A minibinder against a mycobacterial polyketide cyclase family protein

The target was a polyketide cyclase/dehydrase/lipid transport protein from Mycobacteriales, or possibly one domain of it. Its site consisted mostly of loops and strands, with one loop offering both backbone groups and aromatic side chains.

Target sequence: MSRTHKYADSHFSITTRLSADRFAEITKTVGDNTKTIGVGAVRFEGADRGRTNFSVRSMAGFYELITFHVAITDTPTGANGRSCIDTYKTTQQSYMFIPLSPKTMNGYSVYRKFMNEVRAAILAEDPQAQVVIAERGA

Starting binder, 66 residues: SLREFFEFVEREFGGDMTEDERQFFDFLLQQYEEEGRRDPKVEAEILMELLALYRYLRREREKRNQ

Backbone model:
Amino acid sequence: MSRTHKYADSHFSITTRLSADRFAEITKTVGDNTKTIGVGAVRFEGADRGRTNFSVRSMAGFYELITFHVAITDTPTGANGRSCIDTYKTTQQSYMFIPLSPKTMNGYSVYRKFMNEVRAAILAEDPQAQVVIAERGA
Amino acid sequence: SLREFFEFVEREFGGDMTEDERQFFDFLLQQYEEEGRRDPKVEAEILMELLALYRYLRREREKRNQ
Repeated sequence: MSRTHKYADSHFSITTRLSADRFAEITKTVGDNTKTIGVGAVRFEGADRGRTNFSVRSMAGFYELITFHVAITDTPTGANGRSCIDTYKTTQQSYMFIPLSPKTMNGYSVYRKFMNEVRAAILAEDPQAQVVIAERGA
Repeated sequence: SLREFFEFVEREFGGDMTEDERQFFDFLLQQYEEEGRRDPKVEAEILMELLALYRYLRREREKRNQ
């Protein structure tokens, strides 16, 4: 029985001279365009106080595989942004109810793609942005 | 039946699935075993997802056979 998945704290951390509003707009645009055919797609779920909210939806859209947000705060010179996985589903391959593999985070490759595409979009507008992507558990 | 459809997809495409596709297929099977057997609405949703995956896998195979 796993307590948390090895990718549960996977996130980006970005410091940029772009405004918080522009950062949020970029995350929404990237989210609207992030998908992996055969797995799922990112859906923008709305924004609230310094956050853009998203889900990774299954191919036909019936399953919310991952929910996540980007927390964006003003700085004196621009903005900071950090993504955070809020909920996720896991699957474990088994035979006759005997686990054959570690649990997987469903849709994680789509979330990873989202993080990488936000990095690329931010760097395209602010080449001096500080970007860290971490793929790890809590 | 939906179970028969899972077995068919595994038999026909199990060797062709990418890691991501395998994970999604296994997720759907897990949902079927945990909930879909007992809830027709969940079963219908799983069927729609599996059908979408099947159509995609079939299309990818057709591309490789050209």

The binder's second helix reached from target V39 and S109 across to T90 and T91, while its third helix met the target loops at I37 and G38 and from S58 to Y63. All structures and binding outcomes here were computed, and none was measured. Each variant was made from the best design up to that point, the working design.

The first variant was R22->Q + F27->S. R22 had no stable partner, whereas F27 lay against target Y63, L65, K89 and N106. Predicted affinity decreased, and the starting design stayed. S27 only grazed target T91 and N106, and new contacts from binder E21 and L53 to target G38 apparently could not make up for the missing ring.

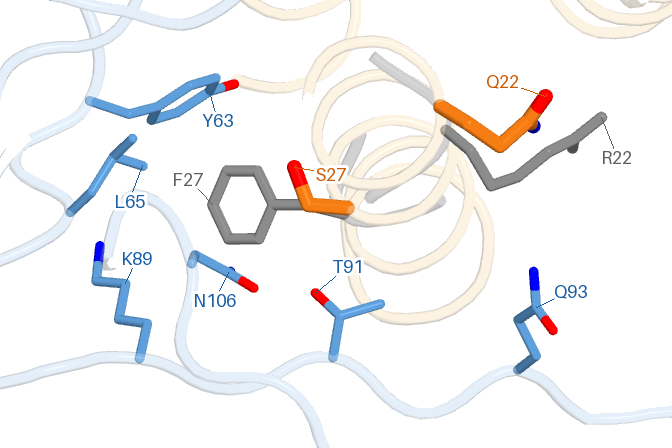
F27->S + R22->Q with target Y63, L65, K89 and N106, showing old side chains in gray, new ones in orange and target residues in blue. Here and below, any dashes link polar atoms that lie close in one sampled model; the description keeps to bonds found in a majority of the models.

In E45->M + A52->L, the glutamate had rested on target F62 and the alanine on target M59. This variant was predicted to bind better and became the working design. M45 reached target Y63 as well as F62, and L52 covered target M59 and A60, while binder F24 and L53 traded target M59 for V39 and G38, respectively. Added nonpolar surface probably suited this hydrophobic loop, though neither edit was tested alone.

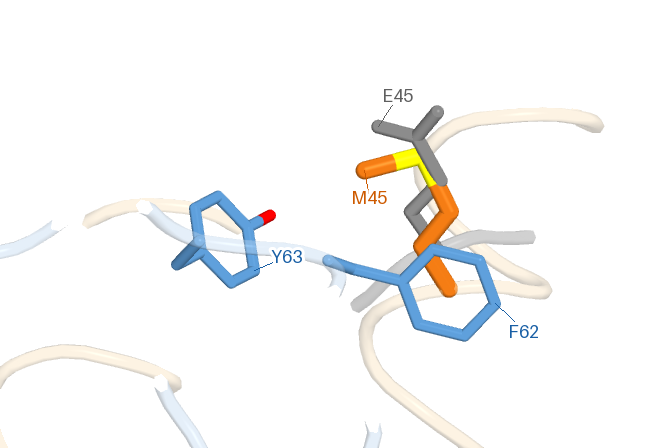
E45->M beside target F62 and Y63.

D26->S + L53->H changed an aspartate that skimmed target T91 and Q93 and a leucine lying against target G38. The pair was predicted to bind more weakly and was dropped. S26 remained peripheral, and H53 hydrogen-bonded to the target G38 backbone. That bond may have been a poor exchange for leucine's nonpolar packing.

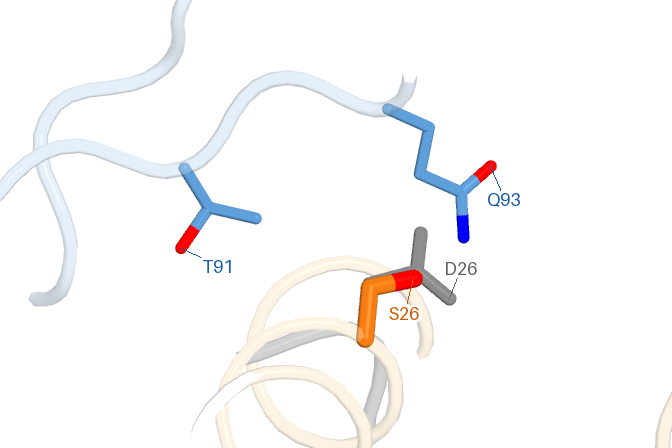
D26->S near target T91 and Q93.

Next came F24->Y + E49->P. F24 touched target V39 and S58. E49 lay along the target loop, hydrogen-bonding to S58 and to the backbone of M59, A60, G61 and F62. Predicted affinity fell sharply, and the edits were discarded. The binder could not be placed reliably, but proline cannot reproduce those bonds and tends to break helices, making it the likelier cause.

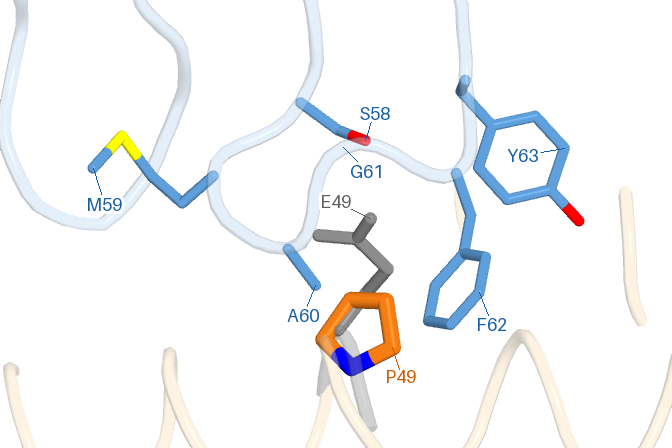
E49->P laid onto the earlier design's pose, with target S58 to Y63.

F5->R + I46->V altered a first-helix residue with no lasting target contact and an isoleucine touching target Y63. It was predicted to bind worse and was not kept. V46 still met target Y63, so the contacts did not explain the result; losing F5 might have disturbed the binder's own packing.

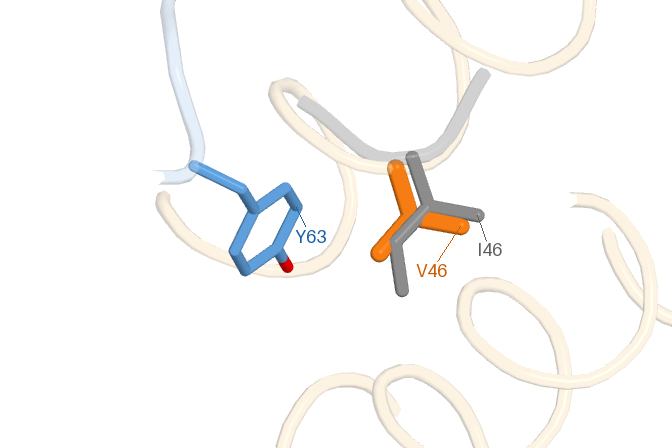
I46->V beside target Y63.

F24->T + I46->V paired the same trim near target Y63 with replacement of the ring against target V39 and S58. Predicted affinity increased, and both edits entered the working design. T24 hydrogen-bonded to the target G38 backbone and binder D20 gained contact with target V39, while binder V46 and L28 now only brushed target Y63. Given the preceding variant, threonine seemed the likelier contributor, its hydroxyl suiting the accessible backbone of a glycine, but it was never isolated.

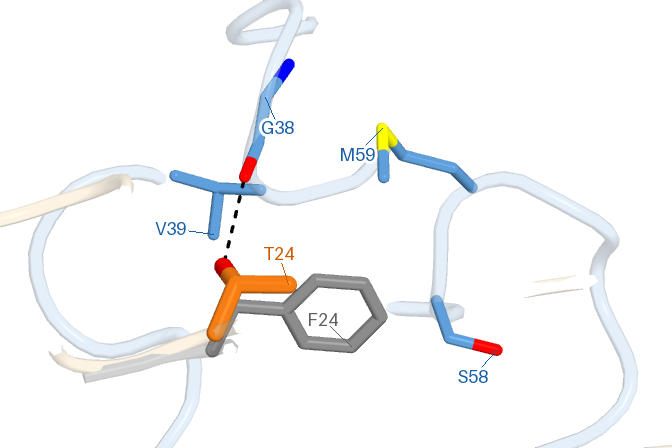
F24->T with target G38, V39, S58 and M59.

M48->D + E49->L replaced the methionine on target F62 and the glutamate bonded to the same loop. The variant was predicted to bind far worse and was set aside. No dependable complex emerged. Leucine's side chain cannot accept hydrogen bonds, and aspartate would probably be a poor neighbor for a phenyl ring.

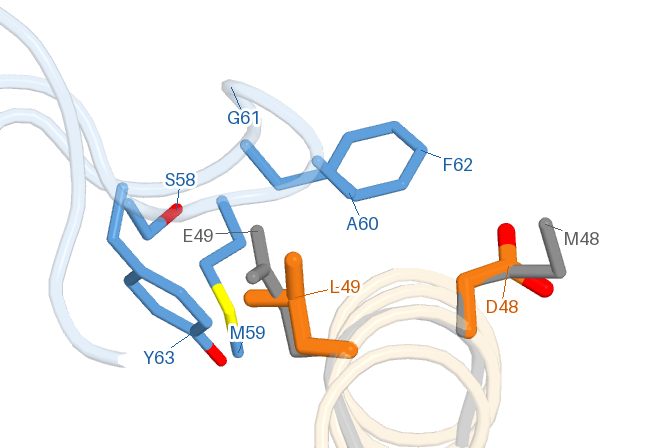
E49->L + M48->D overlaid on the earlier design's pose, with target S58 to Y63.

E49->D + Y56->A shortened the loop-binding glutamate and removed a ring resting on target I37 and G38. Predicted affinity was essentially unchanged, so the working design stood. D49 kept bonds to target S58 and the M59 and A60 backbone, A56 just reached target I37, and binder V46 settled against target Y63. The shorter carboxylate apparently preserved enough of the anchor, and the tyrosine seemed dispensable here.

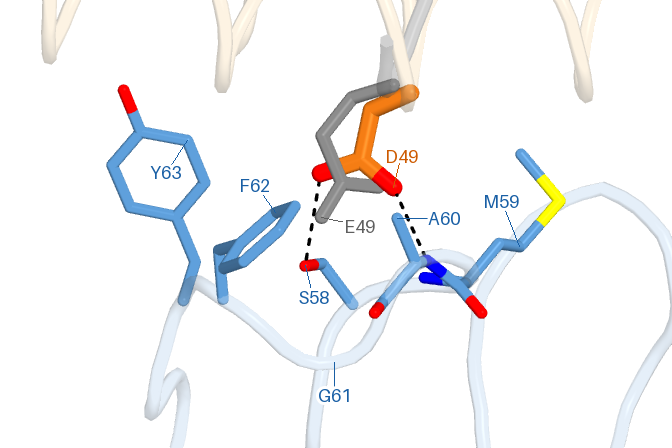
E49->D at the target loop from S58 to Y63.

In D26->N + E49->R, the aspartate had been at the fringe of target T91 and Q93, and the glutamate held target S58 to F62. A large drop in predicted affinity ruled the pair out. The binder's position became uncertain, plausibly because a long, positive hydrogen-bond donor now faced backbone NH groups that favor an acceptor.

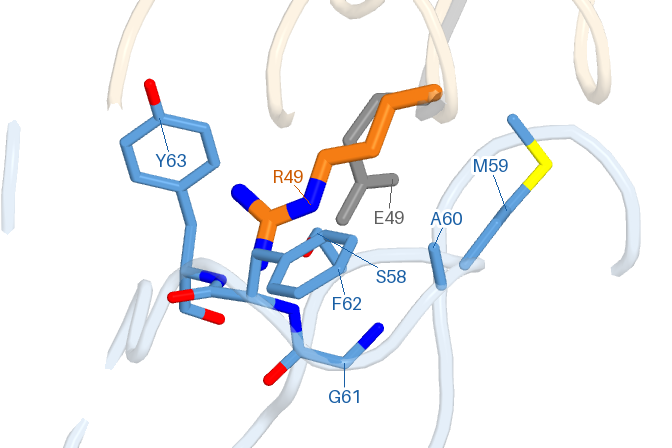
E49->R superimposed on the earlier design's pose, with target S58 to Y63.

F27->L + Y56->F changed the aromatic against target Y63, L65, K89 and N106 and the one against target I37 and G38. It was predicted to bind much more weakly and was dropped. F56 kept the tyrosine's contacts, but L27 retained only target N106, and binder Q30 lost its bond to the target T90 backbone. Leucine probably lacked the reach and flat face of the ring.

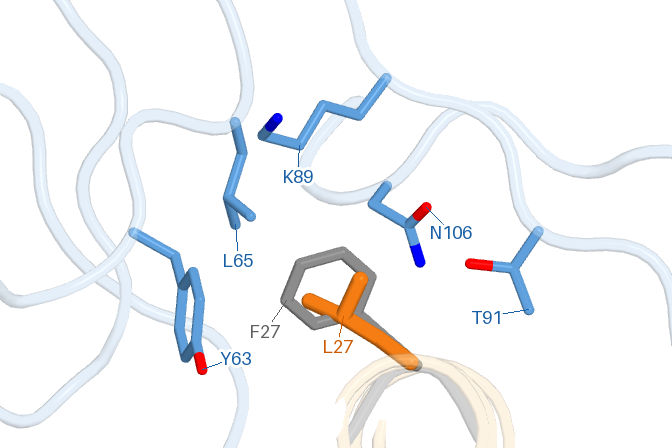
F27->L among target Y63, L65, K89 and N106.

With Q23->Y + M45->S, the outgoing glutamine touched target T104, and the methionine spanned target F62 and Y63. Predicted affinity decreased greatly, and neither edit was kept. Y23 still met target T104, while S45 lost target Y63. Reduced cover of the aromatic pair may have mattered, as may the added bulk at binder position 23.

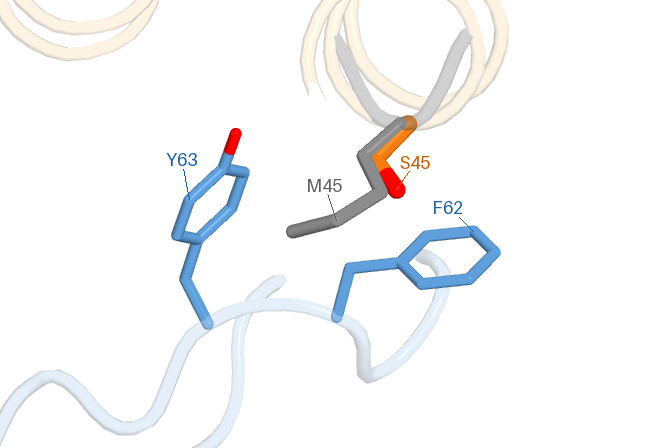
M45->S beside target F62 and Y63.

Q30->K + L53->V changed a glutamine that bonded to the target T90 backbone and leaned on T91, along with a leucine now resting on target M59. The result was predicted to bind worse and was not adopted. K30 kept the bond but lost target T91, and V53 scarcely reached target M59. Looser packing at either place could have been responsible, despite closer contact of binder L28 and V46 with target Y63.

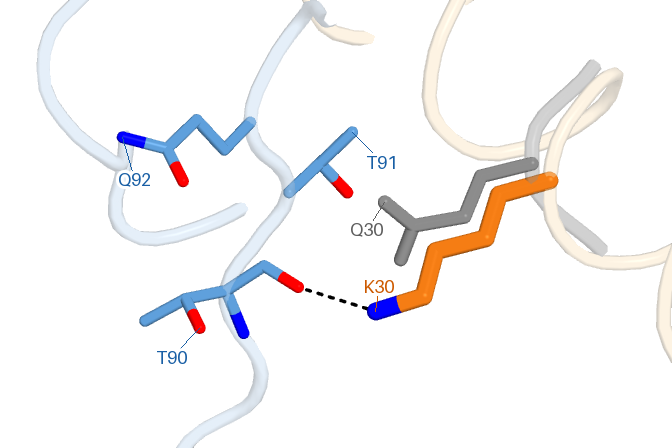
Q30->K with target T90, T91 and Q92.

L28->M + E49->A replaced a leucine at the edge of target Y63 and the glutamate bonded to target S58 through F62. Predicted binding was far weaker, and the working design stayed. There was no trustworthy placement to inspect. Since alanine is small and favors helices, the result pointed to the missing carboxylate more than to a clash or a broken helix.

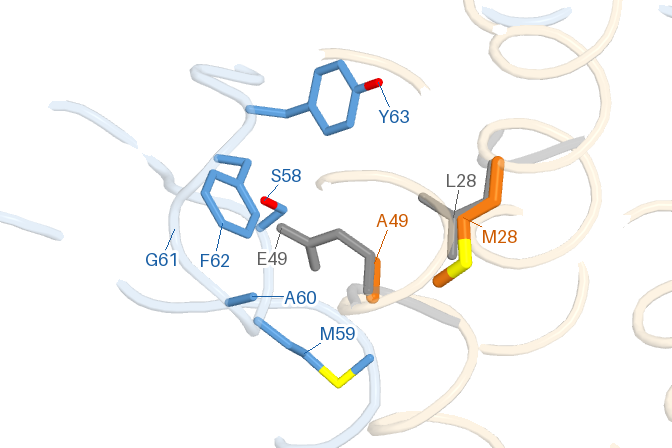
E49->A + L28->M laid onto the earlier design's pose, with target S58 to Y63.

Q23->Y + M45->R returned to the glutamine on target T104 and the methionine on target F62 and Y63. This variant was predicted to bind far worse and was discarded. Y23 kept target T104, and R45, despite its length, held only target F62. That suggested a need for nonpolar character at binder position 45, although the shared tyrosine could also explain both this result and the M45->S one.

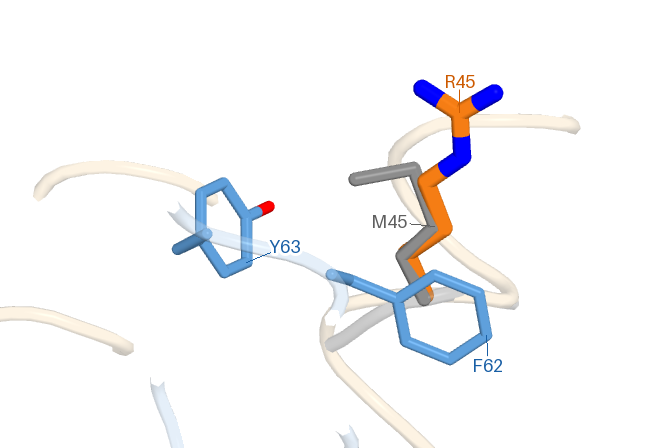
M45->R beside target F62 and Y63.

In Q23->R + M48->Q, the original residues contacted target T104 and F62, respectively. Predicted affinity dropped steeply, and the edits were left behind. Both new side chains kept those partners, so the contacts offered no explanation. A more polar neighbor for target F62, or a larger residue at binder position 23, might have been costly.

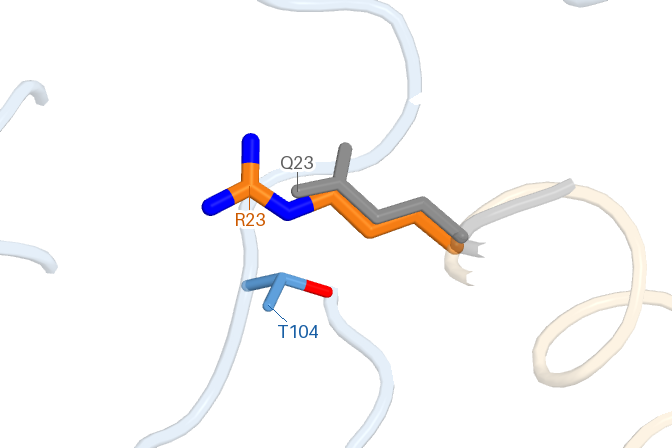
Q23->R next to target T104.

E21->R + F27->D exchanged a glutamate that grazed target G38 and the ring set against target Y63, L65, K89 and N106. It was predicted to bind much more weakly and was not retained. R21 hydrogen-bonded to the target I37 backbone and D27 to target T91 and N106, but position 27 lost its other partners, and binder Y56 slipped off target G38. The new bonds probably could not repay the lost packing and the cost of taking a charge out of water.

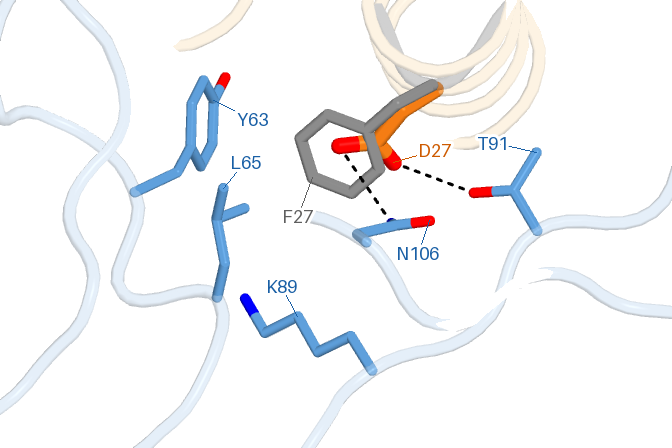
F27->D with target Y63, L65, K89, T91 and N106.

F27->M + L53->N replaced that same ring and the leucine on target M59. Predicted affinity was far lower, leaving the working design in place. M27 reached target L65 and N106 but not Y63 or K89, N53 only skimmed target G38, and binder M45 lost target Y63. A flexible chain seemed an incomplete substitute for the ring, though the polar asparagine may have contributed.

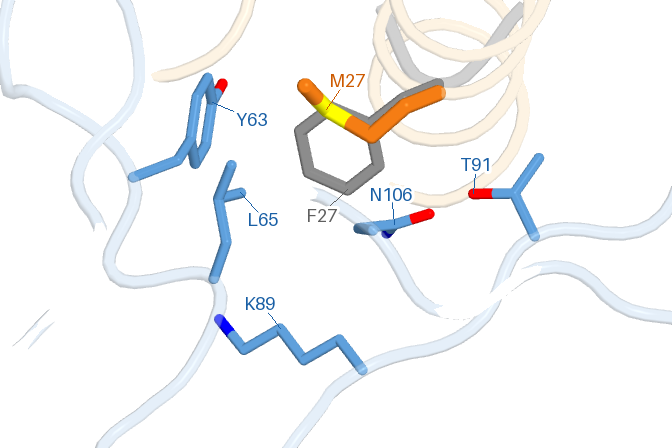
F27->M among target Y63, L65, K89 and N106.

Q31->D + E49->D altered a glutamine against target Y63 and the glutamate holding that loop. The variant was predicted to bind worse and was dropped. D31 added a hydrogen bond to target Y63, while D49 again bonded to target S58, M59 and A60 but not G61 or F62. Because D49 had been tolerated alongside Y56->A, suspicion fell on the new charge at binder position 31, or on the combination.

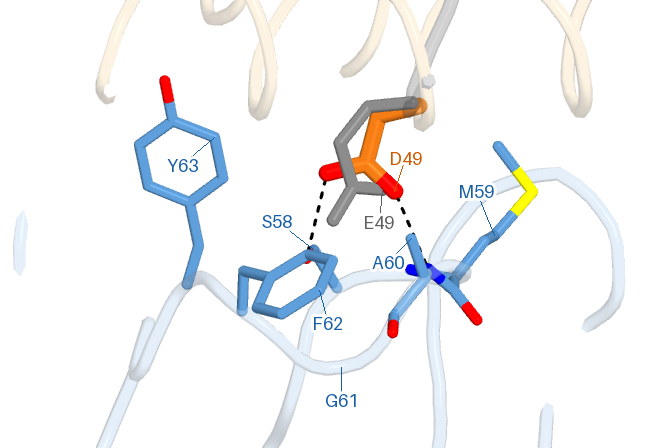
E49->D with target S58 to Y63.

The best design overall carried F24->T + E45->M + I46->V + A52->L. It was predicted to bind far more tightly than the start, with a confidently modelled interface.

Final binder: SLREFFEFVEREFGGDMTEDERQTFDFLLQQYEEEGRRDPKVEAMVLMELLLLYRYLRREREKRNQ

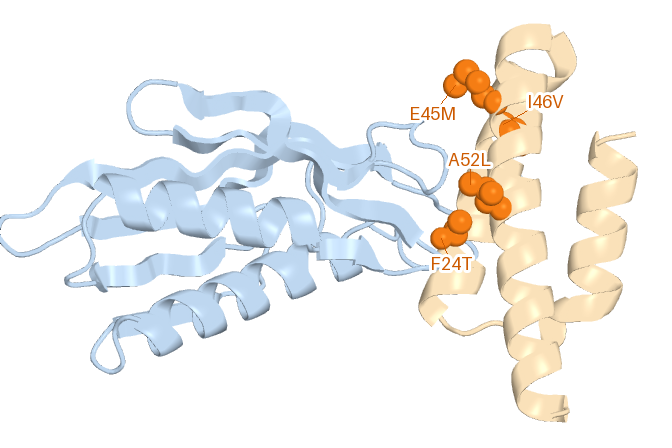
The whole final complex, with the target pale blue, the binder pale orange and side chains that differ from the start as orange spheres.

For this target, the predictions favored a carboxylate at binder position 49, facing target S58 and the backbone that follows it, and phenylalanine at 27, against target Y63, L65, K89 and N106. Glutamate made the fuller set of bonds at 49 and aspartate was tolerated in one pairing, whereas every variant without an acid there was predicted to bind far worse. No replacement tried at 27 reproduced the ring's packing.

Around those anchors, the predictions favored nonpolar side chains at binder positions 45, 48, 52 and 53, covering target M59, A60, F62 and Y63, and threonine at 24 beside the target G38 backbone. They also supported keeping the binder's glutamines at 23, 30 and 31, while 56 looked more forgiving. Because the edits came in pairs, these assignments remained inferences. The changes to avoid appeared to be bulk at 23, polar residues over the loop's hydrophobic side chains, and hydrogen bonds gained at the expense of packing at 27 or 53.